Biochemist: A histidine stands out among the leucines and phenylalanines of this site on methylmalonyl-CoA epimerase, the target for a 77-residue minibinder.

The target sequence is: MVTEGVACSIARVQARGIHHLGVAVEDLDAAVTTYERIFGARLEHRETVPDQGVEAASLKVGEGRVELLASLGEETPVGKFLNKRGPGMHHVAYEVADVRAAIDELAEQGVELVDEEPRQGLFGLEVAFLHPDAVDGVLSELVRHA

The starting binder is: NDADEEADLFFSFLALLIRASNQSPEKKLKSLKRLFRMYAKDVGLLSDDLVERIDAVETPDEAVDFFLEFVERRAAQ

This is the structural model for those sequences.
């Protein structure tokens, strides 16, 4: 009877791991070269998404990934970030088995989510963002390969 | 303050990402109104009057424009 606290305090979502770290950059080509040179990163995918105003590259770095984000203009999502903060860490993505189920479980536990249902992200990912305050001010997303 | 600046950056990013998504206009609008209310609550500016103004918005583009102007006004104060 002394151990009931474990059941009450454990979040039910089990991340399979960190899928990627999102990093906003000024120049995508230069950033890819920098990661290749410094860390031996390997470019896996590159995508220009005019509708989202973003040019993105997914790089494998050992067992993990870095997702580089460059803007296609100052009025785009990443462009506004770059104008205000400059280049730097933007978000962390956690891989889960089922984004819909994870949303439902976190909402049941009172965790605030930006996305109440999954939506399509970059590189064929299914995604849902959490409220930054849910993870101490770190913009965090749940992802799954669709 | 720093927490408000974080909210400005991330919620503006999310609003623009929602607008650019391939979801229906109706889903976009619902999500943008919810996002706006969340932002306003986080920065301590949510009120019944603001909720009525948010709810009156009819399109995703209008919602984004209203939201970004609201963020800019707050940041200028």
């Amino acid at each position: 009877m002394v151990t009931e606290g474990v059941a009450c305090s454990i979040a039910r979502v089990q991340a399979r791991g960190i899928h990627h770290l999102g990093v906003a950059v000024e120049d995508l080509d230069a950033a890819v070269t920098t990661y290749e040179r410094i860390f031996g990163a390997r470019l896996e995918h590159r995508e220009t998404v005019p509708d989202q105003g973003v040019e993105a590259a997914s790089l494998k770095v050992g067992e993990g990934r870095v997702e580089l984000l460059a803007s296609l203009g100052e009025e785009t999502p990443v462009g506004k970030f770059l104008n205000k903060r400059g280049p730097g860490m933007h978000h962390v993505a956690y891989e889960v088995a089922d984004v819909r189920a994870a949303i439902d479980e976190l909402a049941e536990q009172g965790v605030e989510l930006v996305d109440e249902e999954p939506r399509q992200g970059l590189f064929g990912l299914e995604v849902a963002f959490l409220h930054p305050d849910a993870v101490d001010g770190v913009l965090s997303e749940l992802v799954r390969h669709a | 303050n720093d927490a408000d600046e974080e909210a400005d950056l991330f919620f503006s990013f999310l609003a623009l990402l929602i607008r650019a998504s391939n979801q229906s206009p109706e889903k976009k609008l619902k999500s943008l109104k919810r996002l706006f209310r969340m932002y306003a609550k986080d920065v301590g500016l949510l009120s019944d009057d603001l909720v009525e103004r948010i709810d009156a918005v009819e399109t995703p583009d209008e919602a984004v424009d209203f939201f970004l102007e609201f963020v800019e006004r707050r940041a200028a104060q």

Structural biologist: Every structure and change in binding here is computed, with nothing measured at the bench. Each design is compared with the best so far, which I call the baseline.

Biochemist: Is Q23M, in a binder loop, likely to strengthen binding?

Structural biologist: The starting binder has no reliable placement on the target, so Q23 has no partners I can name. The swap is probably neutral. The variant can't be placed reliably either, and the baseline stays.

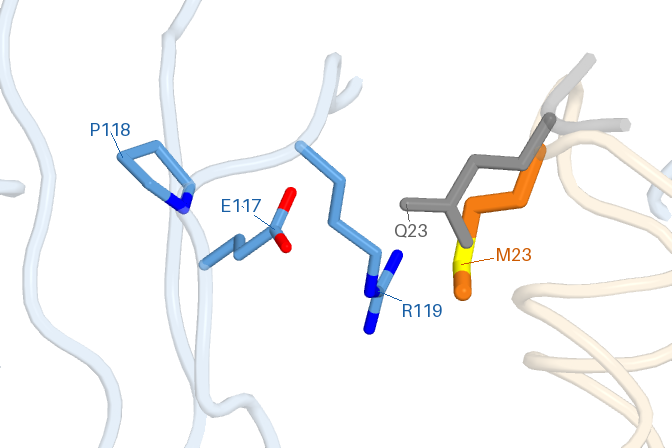
Binder swap Q23M, with the old side chain gray, the new one orange, and target residues E117, P118 and R119 blue. Only one of the repeated predictions is pictured each time, with dashes for its possible hydrogen bonds; the text goes by what most predictions agree on, which may be fewer bonds.

Biochemist: Say we put M38F into the binder's second helix. Gain, loss, or no real change?

Structural biologist: M38's partners are equally uncertain, and the prediction is a loss. With neither version convincingly docked, contacts can't explain why. M38 stays.

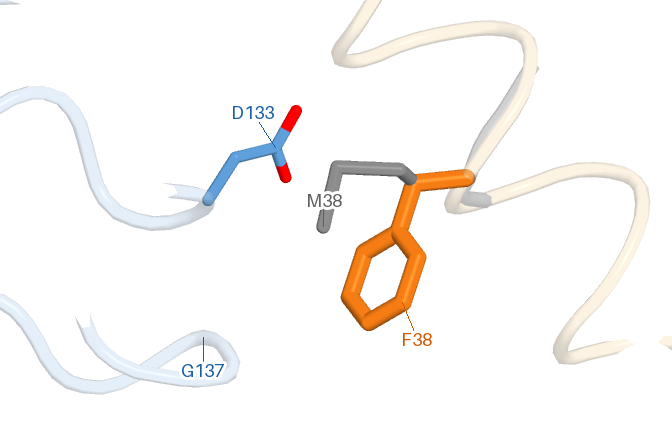
M38F near target D133 and G137, with the old binder laid onto the new pose.

Biochemist: Should I expect E6D, in the first helix, to boost binding?

Structural biologist: E6 has no dependable contacts to go on, but yes, a boost is likely. The binder now takes a defined position, with D6 forming a salt bridge to target R85. The shorter side chain may hold the same charge in a better spot. This becomes the baseline.

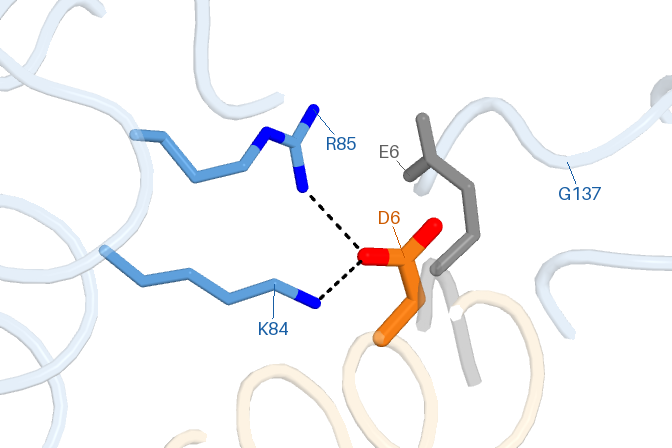
E6D with target K84, R85 and G137.

Biochemist: Binder L9 rests against target K80, F81 and K84, and binder F10 against F81, P132 and L139. Is a design with both L9R and F10N worse at binding than the baseline?

Structural biologist: Yes, it's predicted to be far worse, and its placement becomes uncertain. Charged and polar side chains probably suit the greasy surface around target F81 poorly, though I can't divide the blame between the swaps. Neither is kept.

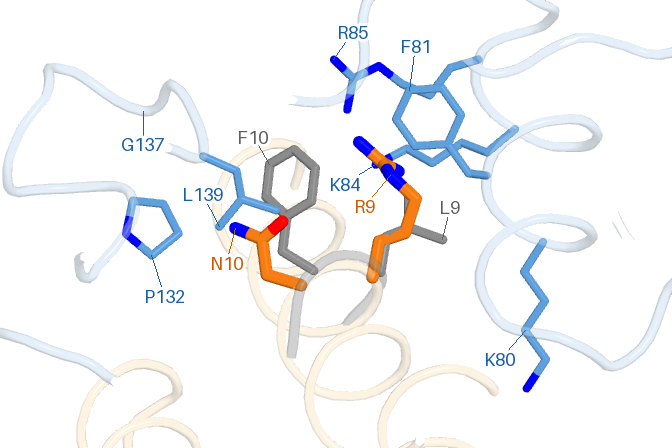
L9R and F10N laid onto the earlier design's pose, near target K80, F81, K84, P132 and L139.

Biochemist: In the same helix, E5 makes a salt bridge with target K84, and L16 touches target Q52 and P77. Tighter or looser binding after E5D with L16A?

Structural biologist: Tighter, in the prediction. Both smaller residues keep those partners, salt bridge included, although binder R19 loses its hydrogen bond to the backbone of target D51. Less bulk may let the helix settle more comfortably, but neither swap can take the credit alone. Both join E6D in the baseline.

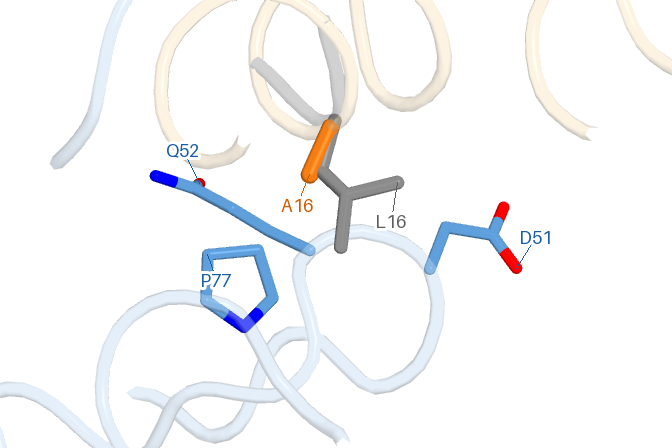
L16A with target D51, Q52 and P77.

Biochemist: L14, also in the first helix, lies against target V114 and F129. Does L14P compromise binding?

Structural biologist: Yes, the modelled binding suffers badly. P14 still meets target V114 but trades F129 for H131 and P132, and the binder shifts. Despite some new contacts, D5 loses its salt bridge and L9 leaves target K80 and F81. Proline lacks the backbone hydrogen a helix relies on, so it probably distorts this one. L14 stays.

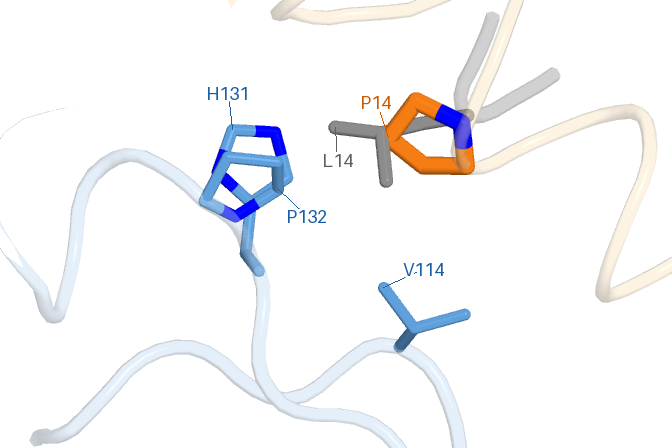
L14P near target V114, H131 and P132, with the old binder laid onto the new pose.

Biochemist: R34, in the binder's second helix, forms a salt bridge with target E116 and hydrogen bonds to the backbone of L113 and V114. Is R34M likely to strengthen binding?

Structural biologist: No, it probably weakens it greatly. Methionine still touches E116 but offers neither the charge nor the hydrogen bond donors. Binder K30 picks up a salt bridge to E116, and its failure to compensate suggests that arginine's bonds to the backbone matter too. R34 stays.

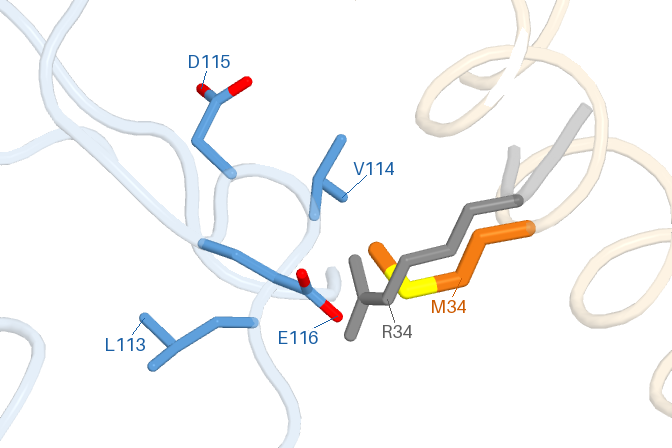
R34M with target L113, V114, D115 and E116.

Biochemist: Binder D5 pairs with target K84, while binder F11 only grazes target H131. Say we introduce D5E and F11Y together. Gain, loss, or no real change?

Structural biologist: A large predicted loss, leaving no trustworthy docking to inspect. An earlier design docks with E5, which casts suspicion on the tyrosine's added hydroxyl, but no design isolates F11Y. Both swaps are dropped.

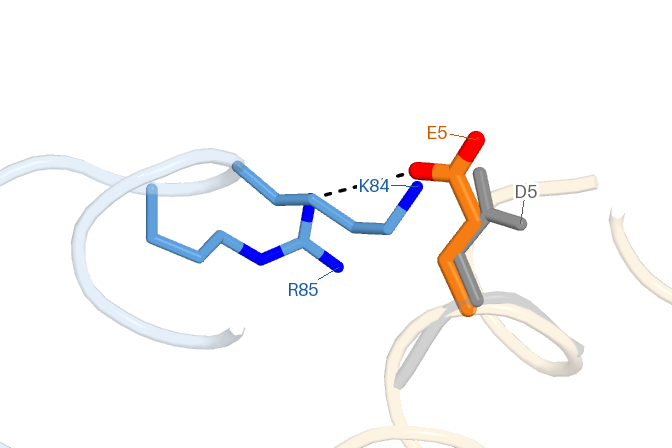
D5E with target K84 and R85.

Biochemist: K27, in the second helix, makes a salt bridge with target E117. Should I expect K27Y to boost binding?

Structural biologist: No, expect a decline. Tyrosine lies against E117 without pairing with its charge, and binder Q23 loses a hydrogen bond to target R119. This acidic stretch of the target seems to prefer positive partners, so the baseline keeps K27.

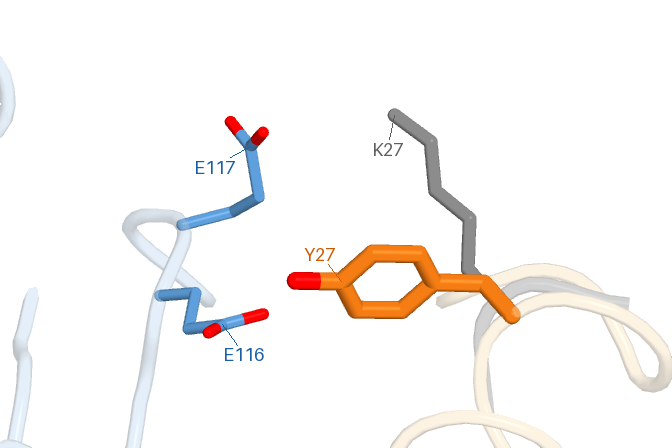
K27Y with target E116 and E117.

Biochemist: In the current baseline, M38 sits against target V114 and H131. Is the M38W variant worse at binding?

Structural biologist: Yes, far worse by the prediction, and the binder no longer has a clear position. A large, rigid ring system may not fit where flexible methionine does. That would agree with M38F, though I have no contacts to confirm it. M38 remains.

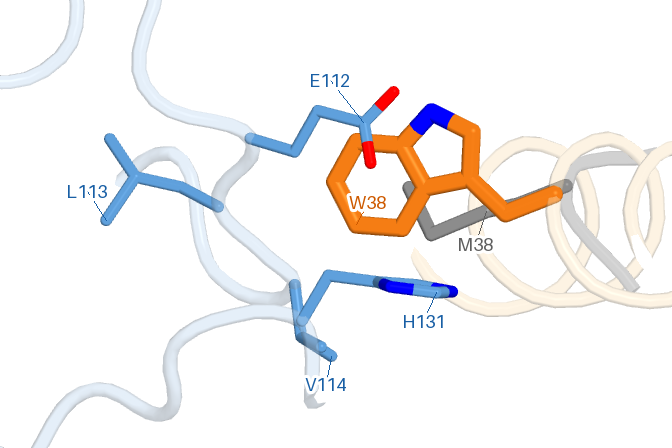
M38W with target E112, L113, V114 and H131.

Biochemist: A20, in the first helix, touches target D51 and Q52, and M38 still meets V114 and H131. Tighter or looser after A20Y plus M38V?

Structural biologist: Much looser is the expectation, again with no dependable placement. Tyrosine could crowd the target helix, while valine could be too short to reach methionine's partners and is less at home in a helix. Either or both may be responsible, and neither carries forward.

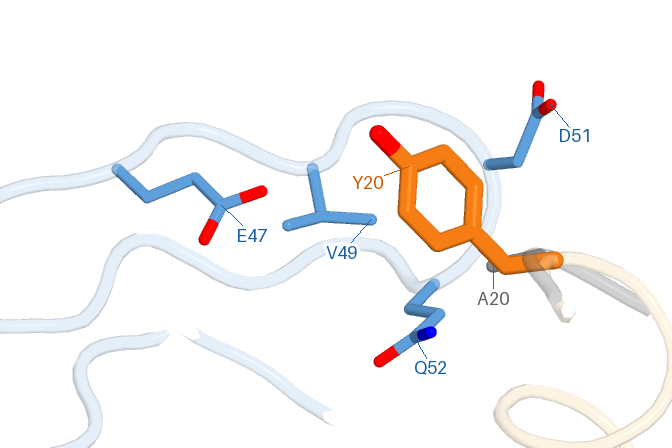
A20Y with target E47, V49, D51 and Q52.

Biochemist: L17, in the first helix, leans on target R119 and F129. Does L17S compromise binding relative to the baseline?

Structural biologist: No, it's a large predicted improvement. S17 hydrogen bonds to R119 through both backbone and side chain. Binder Q23 loses its own bond to R119, but binder R19 regains the backbone of target D51, and binder N22 bonds to the backbone of target Q120. A small polar residue probably suits the arginine better and lets its neighbours settle in. The baseline takes on S17.

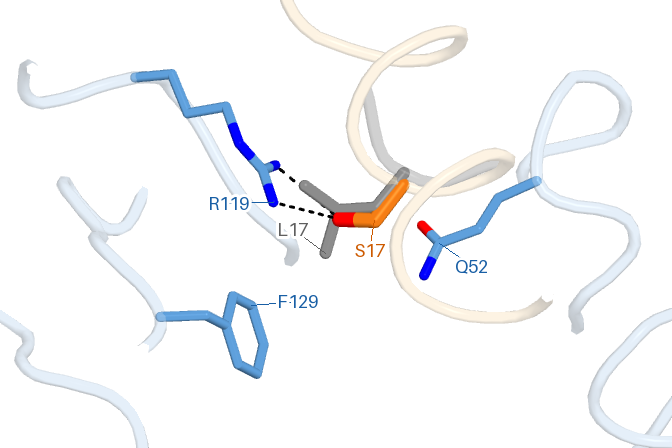
L17S with target Q52, R119 and F129.

Biochemist: Back to binder A20, beside target D51 and Q52. Is A20S likely to strengthen binding?

Structural biologist: No, it's probably neutral. Serine keeps both contacts and adds a hydrogen bond to Q52. That bond may only repay the cost of taking the hydroxyl away from water. The baseline keeps alanine.

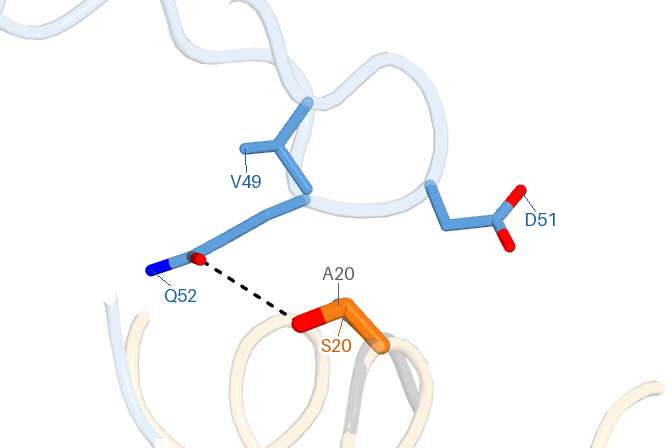
A20S with target V49, D51 and Q52.

Biochemist: F13 reaches from the first helix into a pocket of target L69, V78, H90, F129 and L139. Say we make F13L. Gain, loss, or no real change?

Structural biologist: A large loss, as computed. Leucine touches only target P77 and H90. Binder L14 also loses touch with target L139, and binder R19 no longer rests against D51. Being hydrophobic apparently isn't enough when the side chain is too small to fill the pocket. F13 stays.

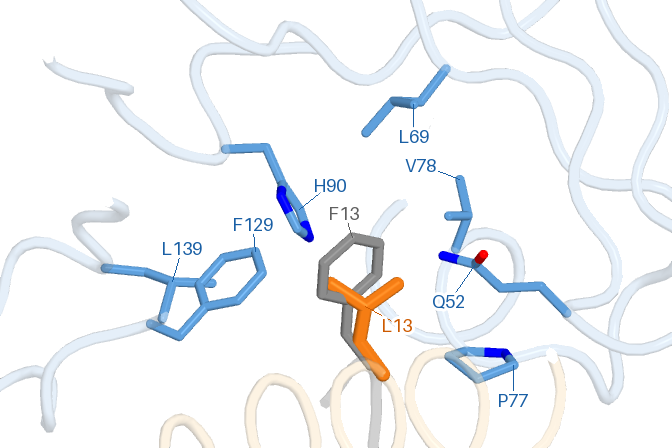
F13L with target L69, P77, V78, H90, F129 and L139.

Biochemist: With F13 in that same pocket, should I expect F13S to boost binding?

Structural biologist: No, expect a steep decline. Serine hydrogen bonds to target H90 but gives up the hydrophobic contacts, and binder R19 and N22 lose their bonds to the target backbone. A new salt bridge from binder E72 to target K80 doesn't rescue it. The emptied pocket is the likely cost, and the baseline is unchanged.

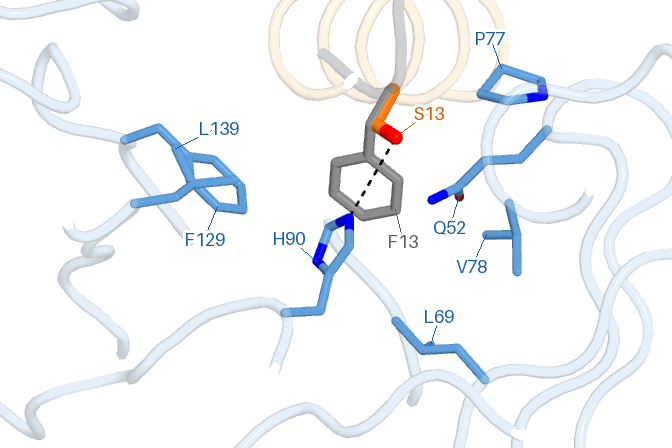
F13S with target L69, V78, H90, F129 and L139.

Biochemist: N22, in the binder's loop, touches target Q120 and bonds to its backbone. Tighter or looser after N22D?

Structural biologist: Neither, really, in the prediction. Aspartate has nearly the same shape and keeps both interactions, so the added charge seems to matter little. N22 is retained.

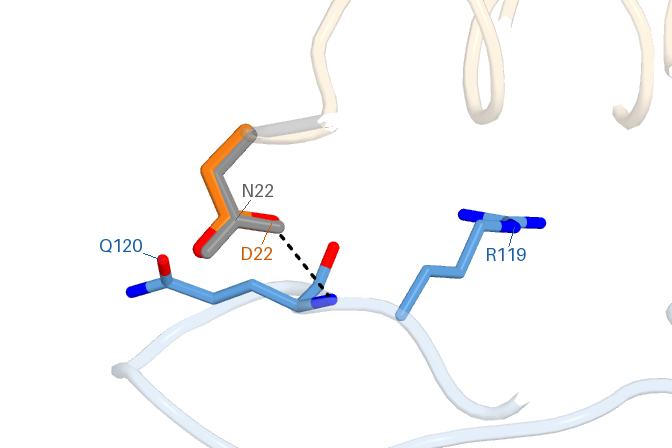
N22D with target R119 and Q120.

Biochemist: And F13W, replacing the ring that sits among target L69, V78, H90, F129 and L139? Does that compromise binding?

Structural biologist: No, it's predicted to roughly match the baseline. Tryptophan keeps L69, V78 and H90, and exchanges F129 and L139 for target Q52, V54 and P77. Binder F11 and R19 no longer rest against target H131 and D51, respectively. A large aromatic ring seems to serve even with different neighbours, but without a clear advantage F13 stays.

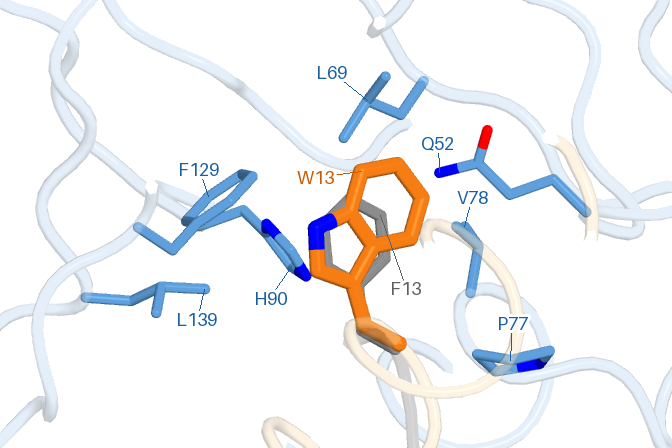
F13W with target Q52, L69, P77, V78, H90, F129 and L139.

Biochemist: Which design comes out best overall?

Structural biologist: The one carrying E5D, E6D, L16A and L17S. Its predicted binding is far better than the starting binder's, and its interface is modelled with confidence.

Its sequence is: NDADDDADLFFSFLAASIRASNQSPEKKLKSLKRLFRMYAKDVGLLSDDLVERIDAVETPDEAVDFFLEFVERRAAQ

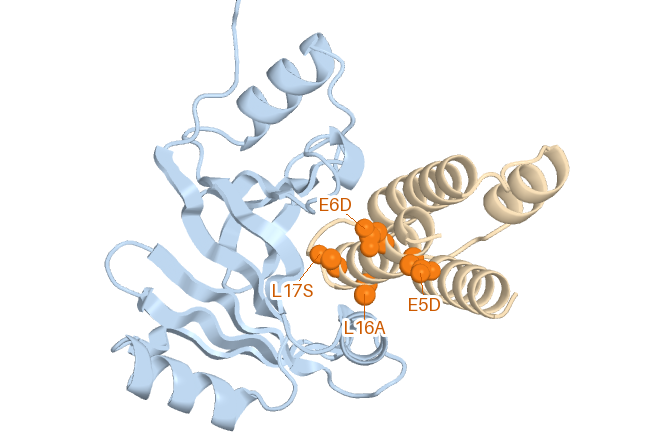
The whole final complex, with the target pale blue, the binder pale orange, and side chains that differ from the start as orange spheres.

Biochemist: So what does this target want from a binder?

Structural biologist: The predictions favor an unbroken first helix with a large aromatic residue, phenylalanine or tryptophan, at position 13, filling the pocket by target H90. Hydrophobic L9, F10 and L14 flank it, covering target F81, V114, F129 and L139.

Around that core, they favor matched charges: binder D6 against target R85, an acid at position 5 against K84, K27 against E117, and R34 against E116 and the nearby backbone. They also favor small residues further along the first helix, above all serine at 17 for target R119, with alanine or serine at 20. Alanine at 16 is supported only together with D5. Position 22 accepts asparagine or aspartate, and methionine fares best of the residues tried at 38.

They argue against proline at 14, a smaller residue at 13, aromatic bulk at 38, making 9 and 10 polar together, and removing the positive charge at 27 or 34. An extra hydrogen bond alone, as with serine at 20, is no promise of better predicted binding.